The starting design is a nanobody modelled against an IgE-binding protein from Pleosporales fungi. Every structure and binding outcome here comes from computation rather than measurement.

Target: MPTPSFTAHHHAASTAFRATQPPNPSIKLNVYILTSTLAIIPKPQTSSKMKTSVAFSALFANAMAQGYFGVMSARSASPVHLLPLEANGGHFFLSGENSAHCPSELGEEVCAAYPGNGTVLAGGEGTLSLGVVVPGGQQIYVAPDGALSYTQPHSVYKPEGSVVEGWSRTEGEALGQLSFSDGLVACPTVEGKPWQVYGQLPGLELSPDCLGFSAITVNTTGAVAWEY

Starting nanobody: QVQLQESGGGLVQAGGSLRLSCAASGNTSSIKTSGWYRQAPGKERELVAGIFSNGATEYADSVKGRFTISRDNAKNTVYLQMNSLKPEDTAVYYCAVSTRYLGLSEEYFDYWGQGTQVTVSS

Computed backbone of the complex, before any changes:
Amino acid sequence: MPTPSFTAHHHAASTAFRATQPPNPSIKLNVYILTSTLAIIPKPQTSSKMKTSVAFSALFANAMAQGYFGVMSARSASPVHLLPLEANGGHFFLSGENSAHCPSELGEEVCAAYPGNGTVLAGGEGTLSLGVVVPGGQQIYVAPDGALSYTQPHSVYKPEGSVVEGWSRTEGEALGQLSFSDGLVACPTVEGKPWQVYGQLPGLELSPDCLGFSAITVNTTGAVAWEY
Amino acid sequence: QVQLQESGGGLVQAGGSLRLSCAASGNTSSIKTSGWYRQAPGKERELVAGIFSNGATEYADSVKGRFTISRDNAKNTVYLQMNSLKPEDTAVYYCAVSTRYLGLSEEYFDYWGQGTQVTVSS
């Protein structure tokens, strides 16, 4: 039972990603999984009777190694080639707006760091989440009808039968790949509107108009939205 | 608030090479993705190459192996090295940039240059 066709409130007009403040500089990213624990207090000696062999900064390298990334579709010679994956309204679409939001009570200075100029993900080793900073995060799941979906802020609710596992991710030198067990497809909605993303599930039949695509990943240095 | 100026176009014989440059000015720190598009007479504008803020690149199949996109962040300039040029590469080439992290479809590019003509004679 396909439900690909809701939502079309968005203008196809490119309102996606209107220019907003840059949040995270992209720096040379030699991403580490971690941690060089160079223990190091090489000098000090204060009394050498205390040995301290601890490196402080290892902890911050972990944040960089969390593996934040955006996703772009690949399917040559099709309407769904080279489009960004965007989180919008609890679902995912190829292109179009995203529903990034920074609560105004956090203040202008905090929200300037989260301009919402893309959809960033994290994980891909079994489970998948949005790359956000809202407390509790937002988990990605495939709903029983196949719709690729995510939890609302401050909620763990998912429809009964939702699938949270089955994700894998490989990183290449420049680009990586994200996979879901039985594959990802994009399904047309209304003409001129973004196609909606579904995960294939055993026994679920999606519209024959849907197209499979490869999910190419592009690493980022961190979240660009407070929540989606 | 970003202005782009392409340069480096011109006439070249088939098999030759050209290097296009796209110099950005204005709020250049907001640029996250850059690309080159081209439009031949009577055809739609098409992506040639893109480069993301993390340095990853993507190319149209028709130019893969012959063209290379690169970036010099100190000069705020993106280059397109075009080798082994063919008459089919004749087009106006446009530089474009986006403040978004991803996506290479034309609609995500916020700022465009005016274009530079490349003509490849047989």
């Amino acid at each position: 039972m396909p439900t690909p066709s809701f939502t079309a409130h968005h203008h196809a007009a490119s309102t996606a990603f209107r220019a907003t403040q840059p949040p995270n500089p992209s720096i040379k990213l030699n991403v580490y999984i971690l941690t060089s624990t160079l223990a190091i207090i090489p000098k000090p000696q204060t009394s050498s009777k205390m040995k301290t062999s601890v490196a402080f900064s290892a902890l911050f390298a972990n944040a960089m190694a969390q593996g934040y990334f955006g996703v772009m579709s690949a399917r040559s010679a099709s309407p769904v080639h080279l489009l960004p994956l965007e989180a919008n309204g609890g679902h995912f679409f190829l292109s179009g707006e995203n529903s990034a939001h920074c609560p105004s009570e956090l203040g202008e200075e905090v929200c300037a760091a989260y301009p919402g100029n893309g959809t960033v993900l994290a994980g891909g080793e079994g489970t998948l989440s949005l790359g956000v900073v809202v407390p509790g995060g937002q988990q990605i799941y495939v709903a029983p009808d196949g719709a690729l979906s995510y939890t609302q802020p401050h909620s763990v609710y998912k429809p009964e039968g939702s699938v949270v596992e089955g994700w894998s991710r490989t990183e290449g030198e420049a680009l990586g790949q994200l996979s879901f067990s039985d594959g990802l497809v994009a399904c047309p909605t209304v003409e001129g509107k973004p196609w909606q993303v579904y995960g294939q599930l055993p026994g679920l039949e999606l519209s024959p108009d849907c197209l499979g695509f490869s999910a190419i990943t592009v690493n980022t240095t961190g979240a660009v939205a407070w929540e989606y | 608030q970003v202005q782009l100026q392409e340069s480096g176009g011109g006439l070249v014989q088939a098999g030759g090479s050209l290097r296009l440059s796209c110099a950005a000015s204005g709020n250049t720190s907001s640029i996250k993705t850059s690309g080159w598009y081209r439009q031949a007479p009577g055809k739609e504008r098409e992506l040639v190459a893109g480069i993301f803020s993390n340095g990853a690149t993507e190319y149209a199949d028709s130019v893969k192996g012959r063209f290379t996109i690169s970036r010099d962040n100190a000069k705020n300039t993106v280059y397109l090295q075009m080798n082994s040029l063919k008459p089919e590469d004749t087009a106006v080439y446009y530089c474009a940039v986006s403040t978004r992290y991803l996506g290479l479809s034309e609609e995500y590019f916020d700022y465009w240059g005016q274009g530079t003509q490349v003509t490849v004679s047989s």

Numbering is sequential along each chain, not an antibody scheme. In the binder's CDR2 loop, F52 rests against target M72 and V218, A56 meets A174 and L175, and N54 hydrogen-bonds to the backbone of N219. In CDR3, L102 covers target G70, V71 and V218, L104 pairs backbones with L82, and Y108 lies against P84 and S95 while hydrogen-bonding to the G96 backbone. Binder T99 and Y101 both reach target N117.

Every edit is to the binder, and each variant is compared with its parent, the best design so far.

## Variant 1

Binder N54 hydrogen-bonds to target N219, and T99's backbone to N117; S29 and D110 make no lasting contact. Do S29G, N54F, T99I and D110G together reduce predicted affinity?

Prediction: Yes, sharply, and no reliable pose emerges. Phenylalanine cannot make asparagine's side-chain hydrogen bond, and the new glycines may loosen the loops, but no edit can be blamed individually.

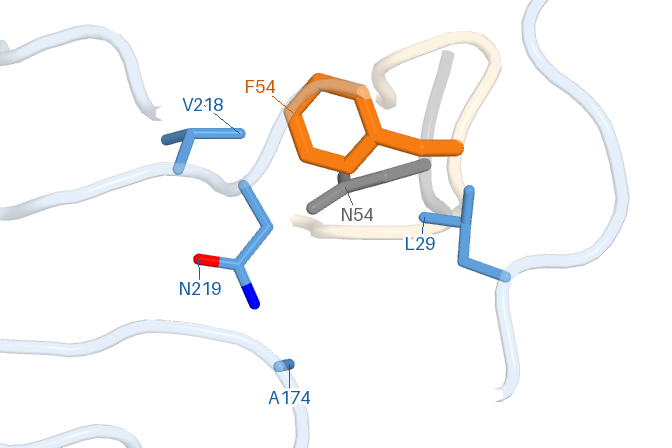
N54F overlaid on the parent's pose near target A174, V218 and N219, with the old side chain gray, the new one orange and target residues blue. These views use one predicted model apiece and draw its polar contacts as dashes; the text counts only contacts that most of the models share.

## Variant 2

Binder G103 grazes target M72, L82 and P84, while S53 has no stable contact. How do S53Q and G103L affect modelled recognition?

Prediction: Recognition suffers greatly, with no convincing pose. Leucine may crowd a space that suits glycine, though S53Q could contribute.

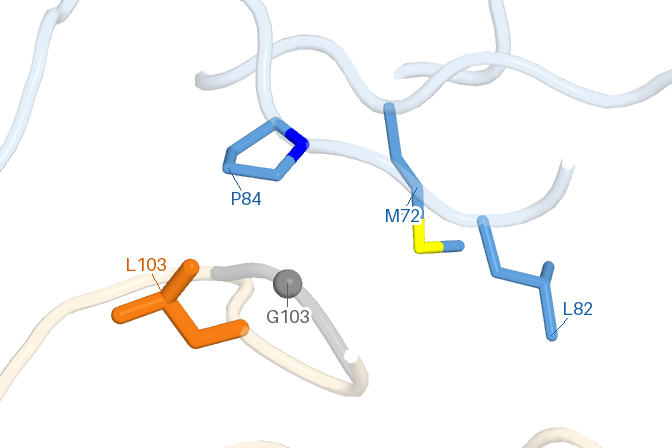
G103L beside target M72, L82 and P84.

## Variant 3

If the binder carried only S53Y, replacing that non-contacting serine, would predicted binding get stronger?

Prediction: No, it would stay about the same, and the parent is kept. Tyrosine also finds no lasting contact, so this position seems to have room to spare.

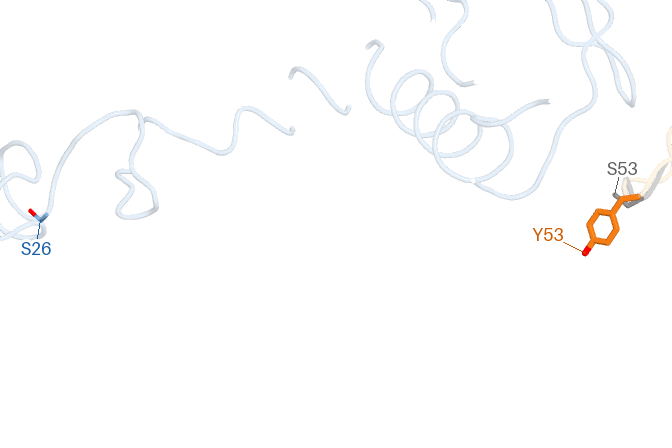
S53Y with target S26.

## Variant 4

Binder S29 has no regular partner, and G103 skims target M72, L82 and P84. Is modelled binding tighter or looser after S29F and G103I?

Prediction: Much looser, without a dependable pose. Both bulky replacements of G103 accompany large losses, suggesting a need for glycine's small size or backbone freedom, although neither is tested alone.

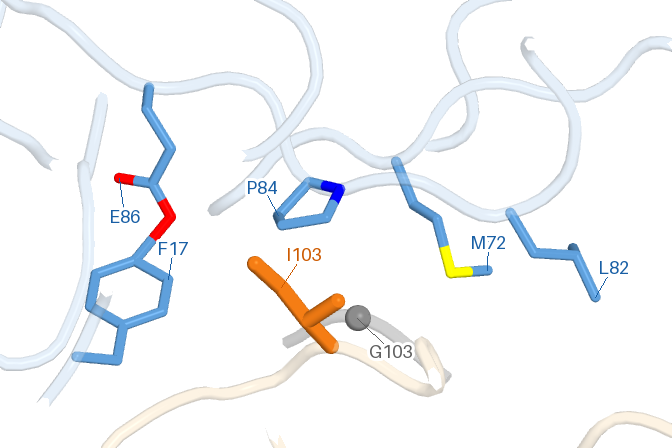
G103I overlaid on the parent's pose near target M72, L82 and P84.

## Variant 5

Binder F52 contacts target M72 and V218, L102 covers G70, V71 and V218, and L104 lies along L82; S30 has no steady partner. Is predicted binding increased, decreased or unchanged by S30E, F52Y, L102V and L104I?

Prediction: Greatly decreased, and the pose is unresolved. An added hydroxyl and branching near the backbone may spoil the nonpolar fit, but the effects cannot be separated.

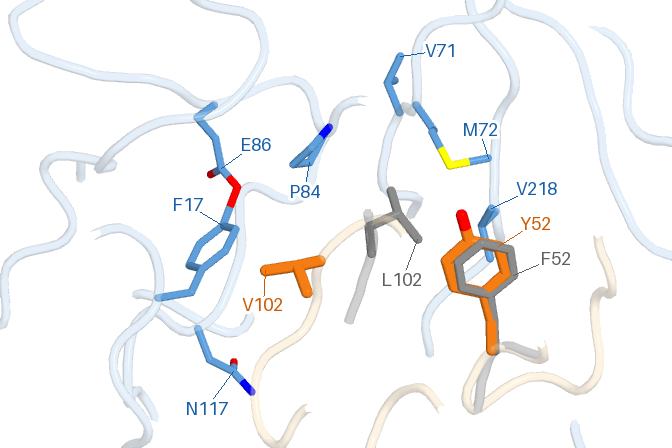
L102V and F52Y overlaid on the parent's pose near target V71, M72 and V218.

## Variant 6

Binder A56 sits against target A174 and L175. With A56P, would the binder be expected to hold on more firmly?

Prediction: No, less firmly. The pose moves: proline keeps A174 but trades L175 for V218, and binder Y101 gains target T220. Proline's constrained backbone may seat CDR2 less well.

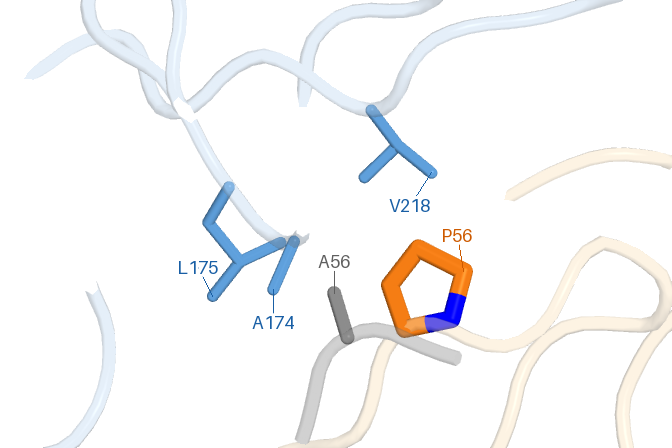
A56P among target A174, L175 and V218.

## Variant 7

Binder Y101 leans on target N117 and V224, and L102 on G70, V71 and V218. Do Y101E and L102P reduce predicted affinity?

Prediction: No, affinity seems to increase greatly, and this variant becomes the parent. P102 keeps leucine's partners and adds M72, E101 only brushes N117, and binder F52 gains target L175. Proline may brace CDR3 in a shape that fits this nonpolar patch, though either edit could drive the gain.

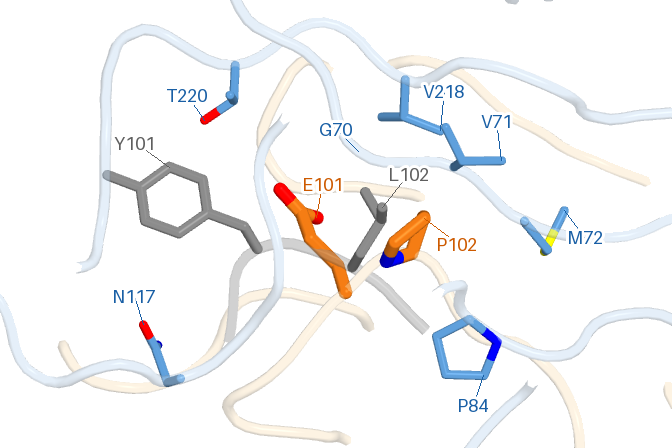
L102P and Y101E near target G70, V71, M72, N117 and V218.

## Variant 8

Binder L104 now nestles against target M72 and L82, pairing backbones with the latter. What does L104V do to modelled recognition?

Prediction: Recognition suffers badly, and no credible pose remains. Valine is shorter and, like the earlier isoleucine, branches next to the backbone. The site probably needs leucine's shape as well as its hydrophobicity.

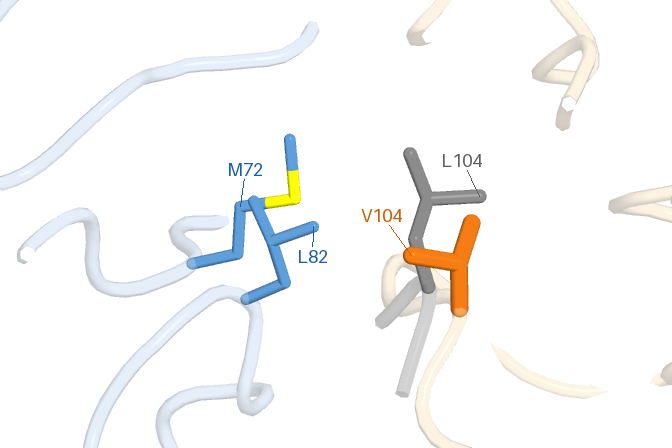
L104V beside target M72 and L82.

## Variant 9

Binder R100 rests on target N117. If the binder carried R100V, would predicted binding get stronger?

Prediction: No, it would weaken greatly. Valine still touches N117, and binder S105 gains packing against target L82, so these contacts do not explain the loss. Arginine's reach and positive charge may matter near acidic target E86.

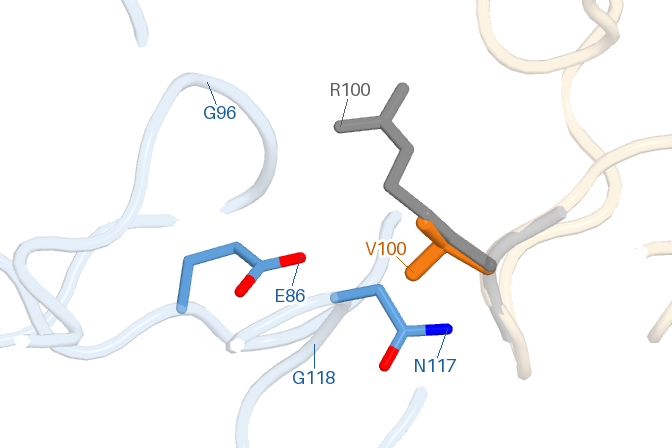
R100V near target E86, G96 and N117.

## Variant 10

Binder E58 makes glancing contact with target L175. Is modelled binding tighter or looser after E58D?

Prediction: Neither, really, so the parent stays. Aspartate just brushes M72 and L82 instead. Both acids probably offer little to these nonpolar neighbours.

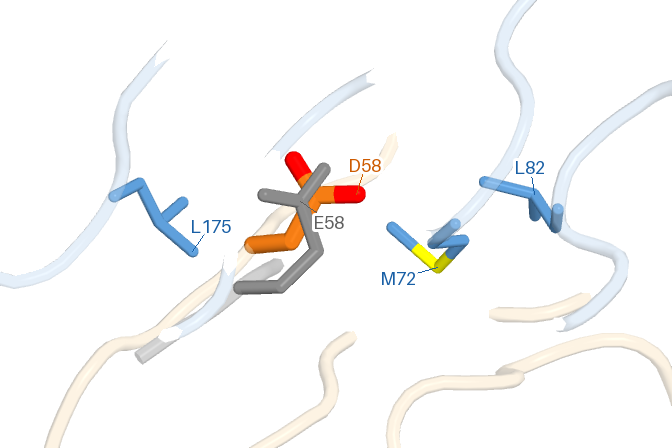
E58D near target M72, L82 and L175.

## Variant 11

Binder K32 grazes target N117, E58 grazes L175, S105 pairs backbones with L82, and E107 has no stable contact. How would you classify predicted binding after K32R, E58L, S105A and E107R: increased, decreased or unchanged?

Prediction: Increased, making this the new parent. In a shifted pose, L58 settles against L175, A105 adds packing on L82 while keeping the backbone bond, and R107 lies against L83. R32 still only skims N117. Fuller coverage of the target's leucines plausibly helps, but the credit belongs to the set.

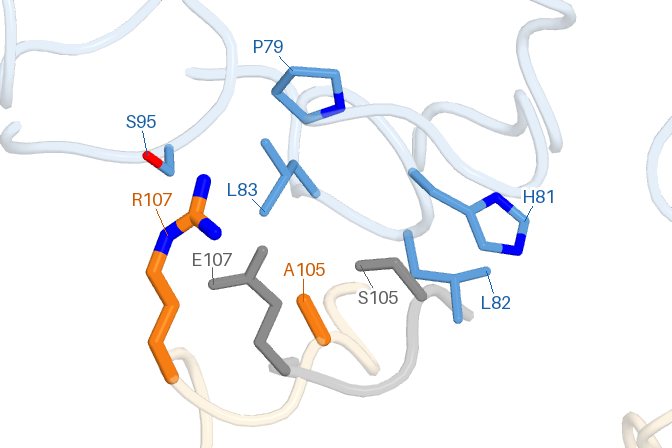
S105A and E107R near target H81, L82 and L83.

## Variant 12

Binder F52 meets target M72, L175 and V218, Y59 rests on H9, R32 brushes N117, and G55 has no lasting contact. With R32I, F52Y, G55S and Y59A, would the modelled hold be firmer?

Prediction: No, far less firm, with no trustworthy pose. F52Y again accompanies a large loss, so its hydroxyl may be unwelcome among nonpolar residues. Losing the Y59 ring or G55's flexibility could also be responsible.

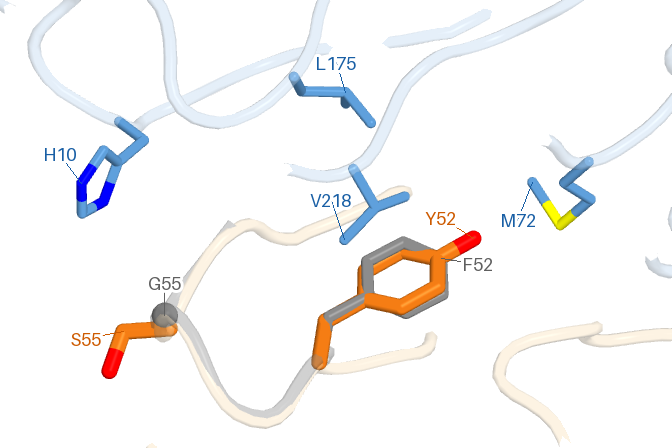
F52Y and G55S overlaid on the parent's pose near target M72, L175 and V218.

## Variant 13

Binder L104 contacts target M72 and L82, and R107 lies on L83. Do L104N and R107H reduce predicted affinity?

Prediction: Yes, affinity seems to fall steeply, and the pose shifts. N104 keeps the backbone bond and packing with L82 but loses M72, while H107 only grazes L83 and S95. Backbone pairing alone appears insufficient, consistent with a need for leucine at 104, though R107H may share the blame.

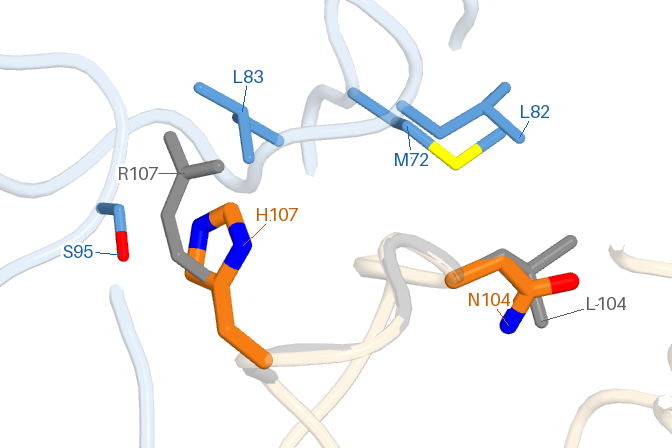
L104N and R107H near target M72, L82, L83 and S95, with the parent overlaid on the new pose.

## Variant 14

In the current parent, binder Y108 rests against target P84. How does Y108V affect modelled recognition?

Prediction: Recognition improves, and the edit is kept. Valine still meets P84, so the contacts leave the gain unexplained. A compact side chain may simply fit more easily.

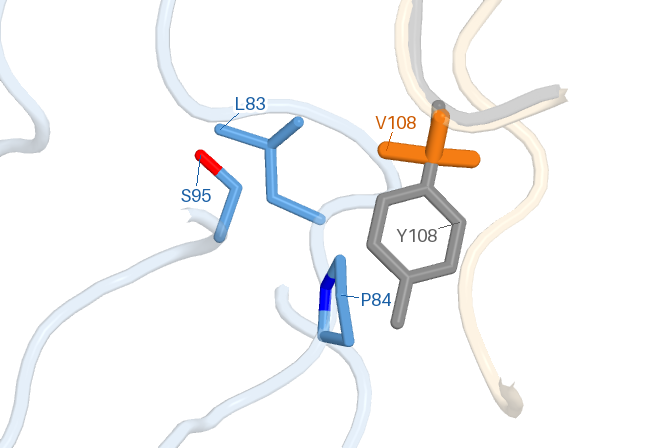
Y108V near target L83, P84 and S95, with the parent overlaid on the new pose.

## What the target wants

Variant 14 is the best design overall, with a confidently modelled interface and far stronger predicted binding than the start. It carries K32R, E58L, Y101E, L102P, S105A, E107R and Y108V.

Final nanobody: QVQLQESGGGLVQAGGSLRLSCAASGNTSSIRTSGWYRQAPGKERELVAGIFSNGATLYADSVKGRFTISRDNAKNTVYLQMNSLKPEDTAVYYCAVSTREPGLAERVFDYWGQGTQVTVSS

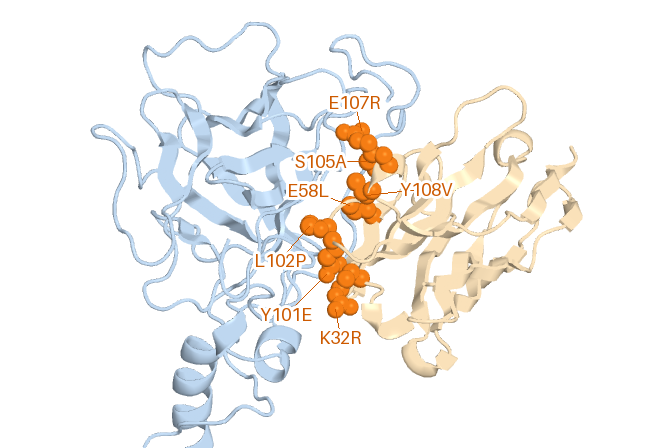
The final complex, with the target pale blue, the binder pale orange and side chains that differ from the start as orange spheres.

The predictions favor close nonpolar packing around target M72 and V218, supplied by binder F52, P102 and L104, with small A56 against target L175. Along the target's L82 to P84 loop, they favor backbone hydrogen bonds from binder L104 and A105, a long side chain such as arginine at 107, and compact valine at 108. Polar anchors complete the final model: binder N54 bonds to the backbone of target N219, and R100 forms salt bridges with target E86 and E97.

The clearest edits to avoid, each predicted to weaken binding alone, are A56P, R100V and L104V. Bulk at binder 103 and tyrosine at 52 also look risky, though they appear only alongside other edits.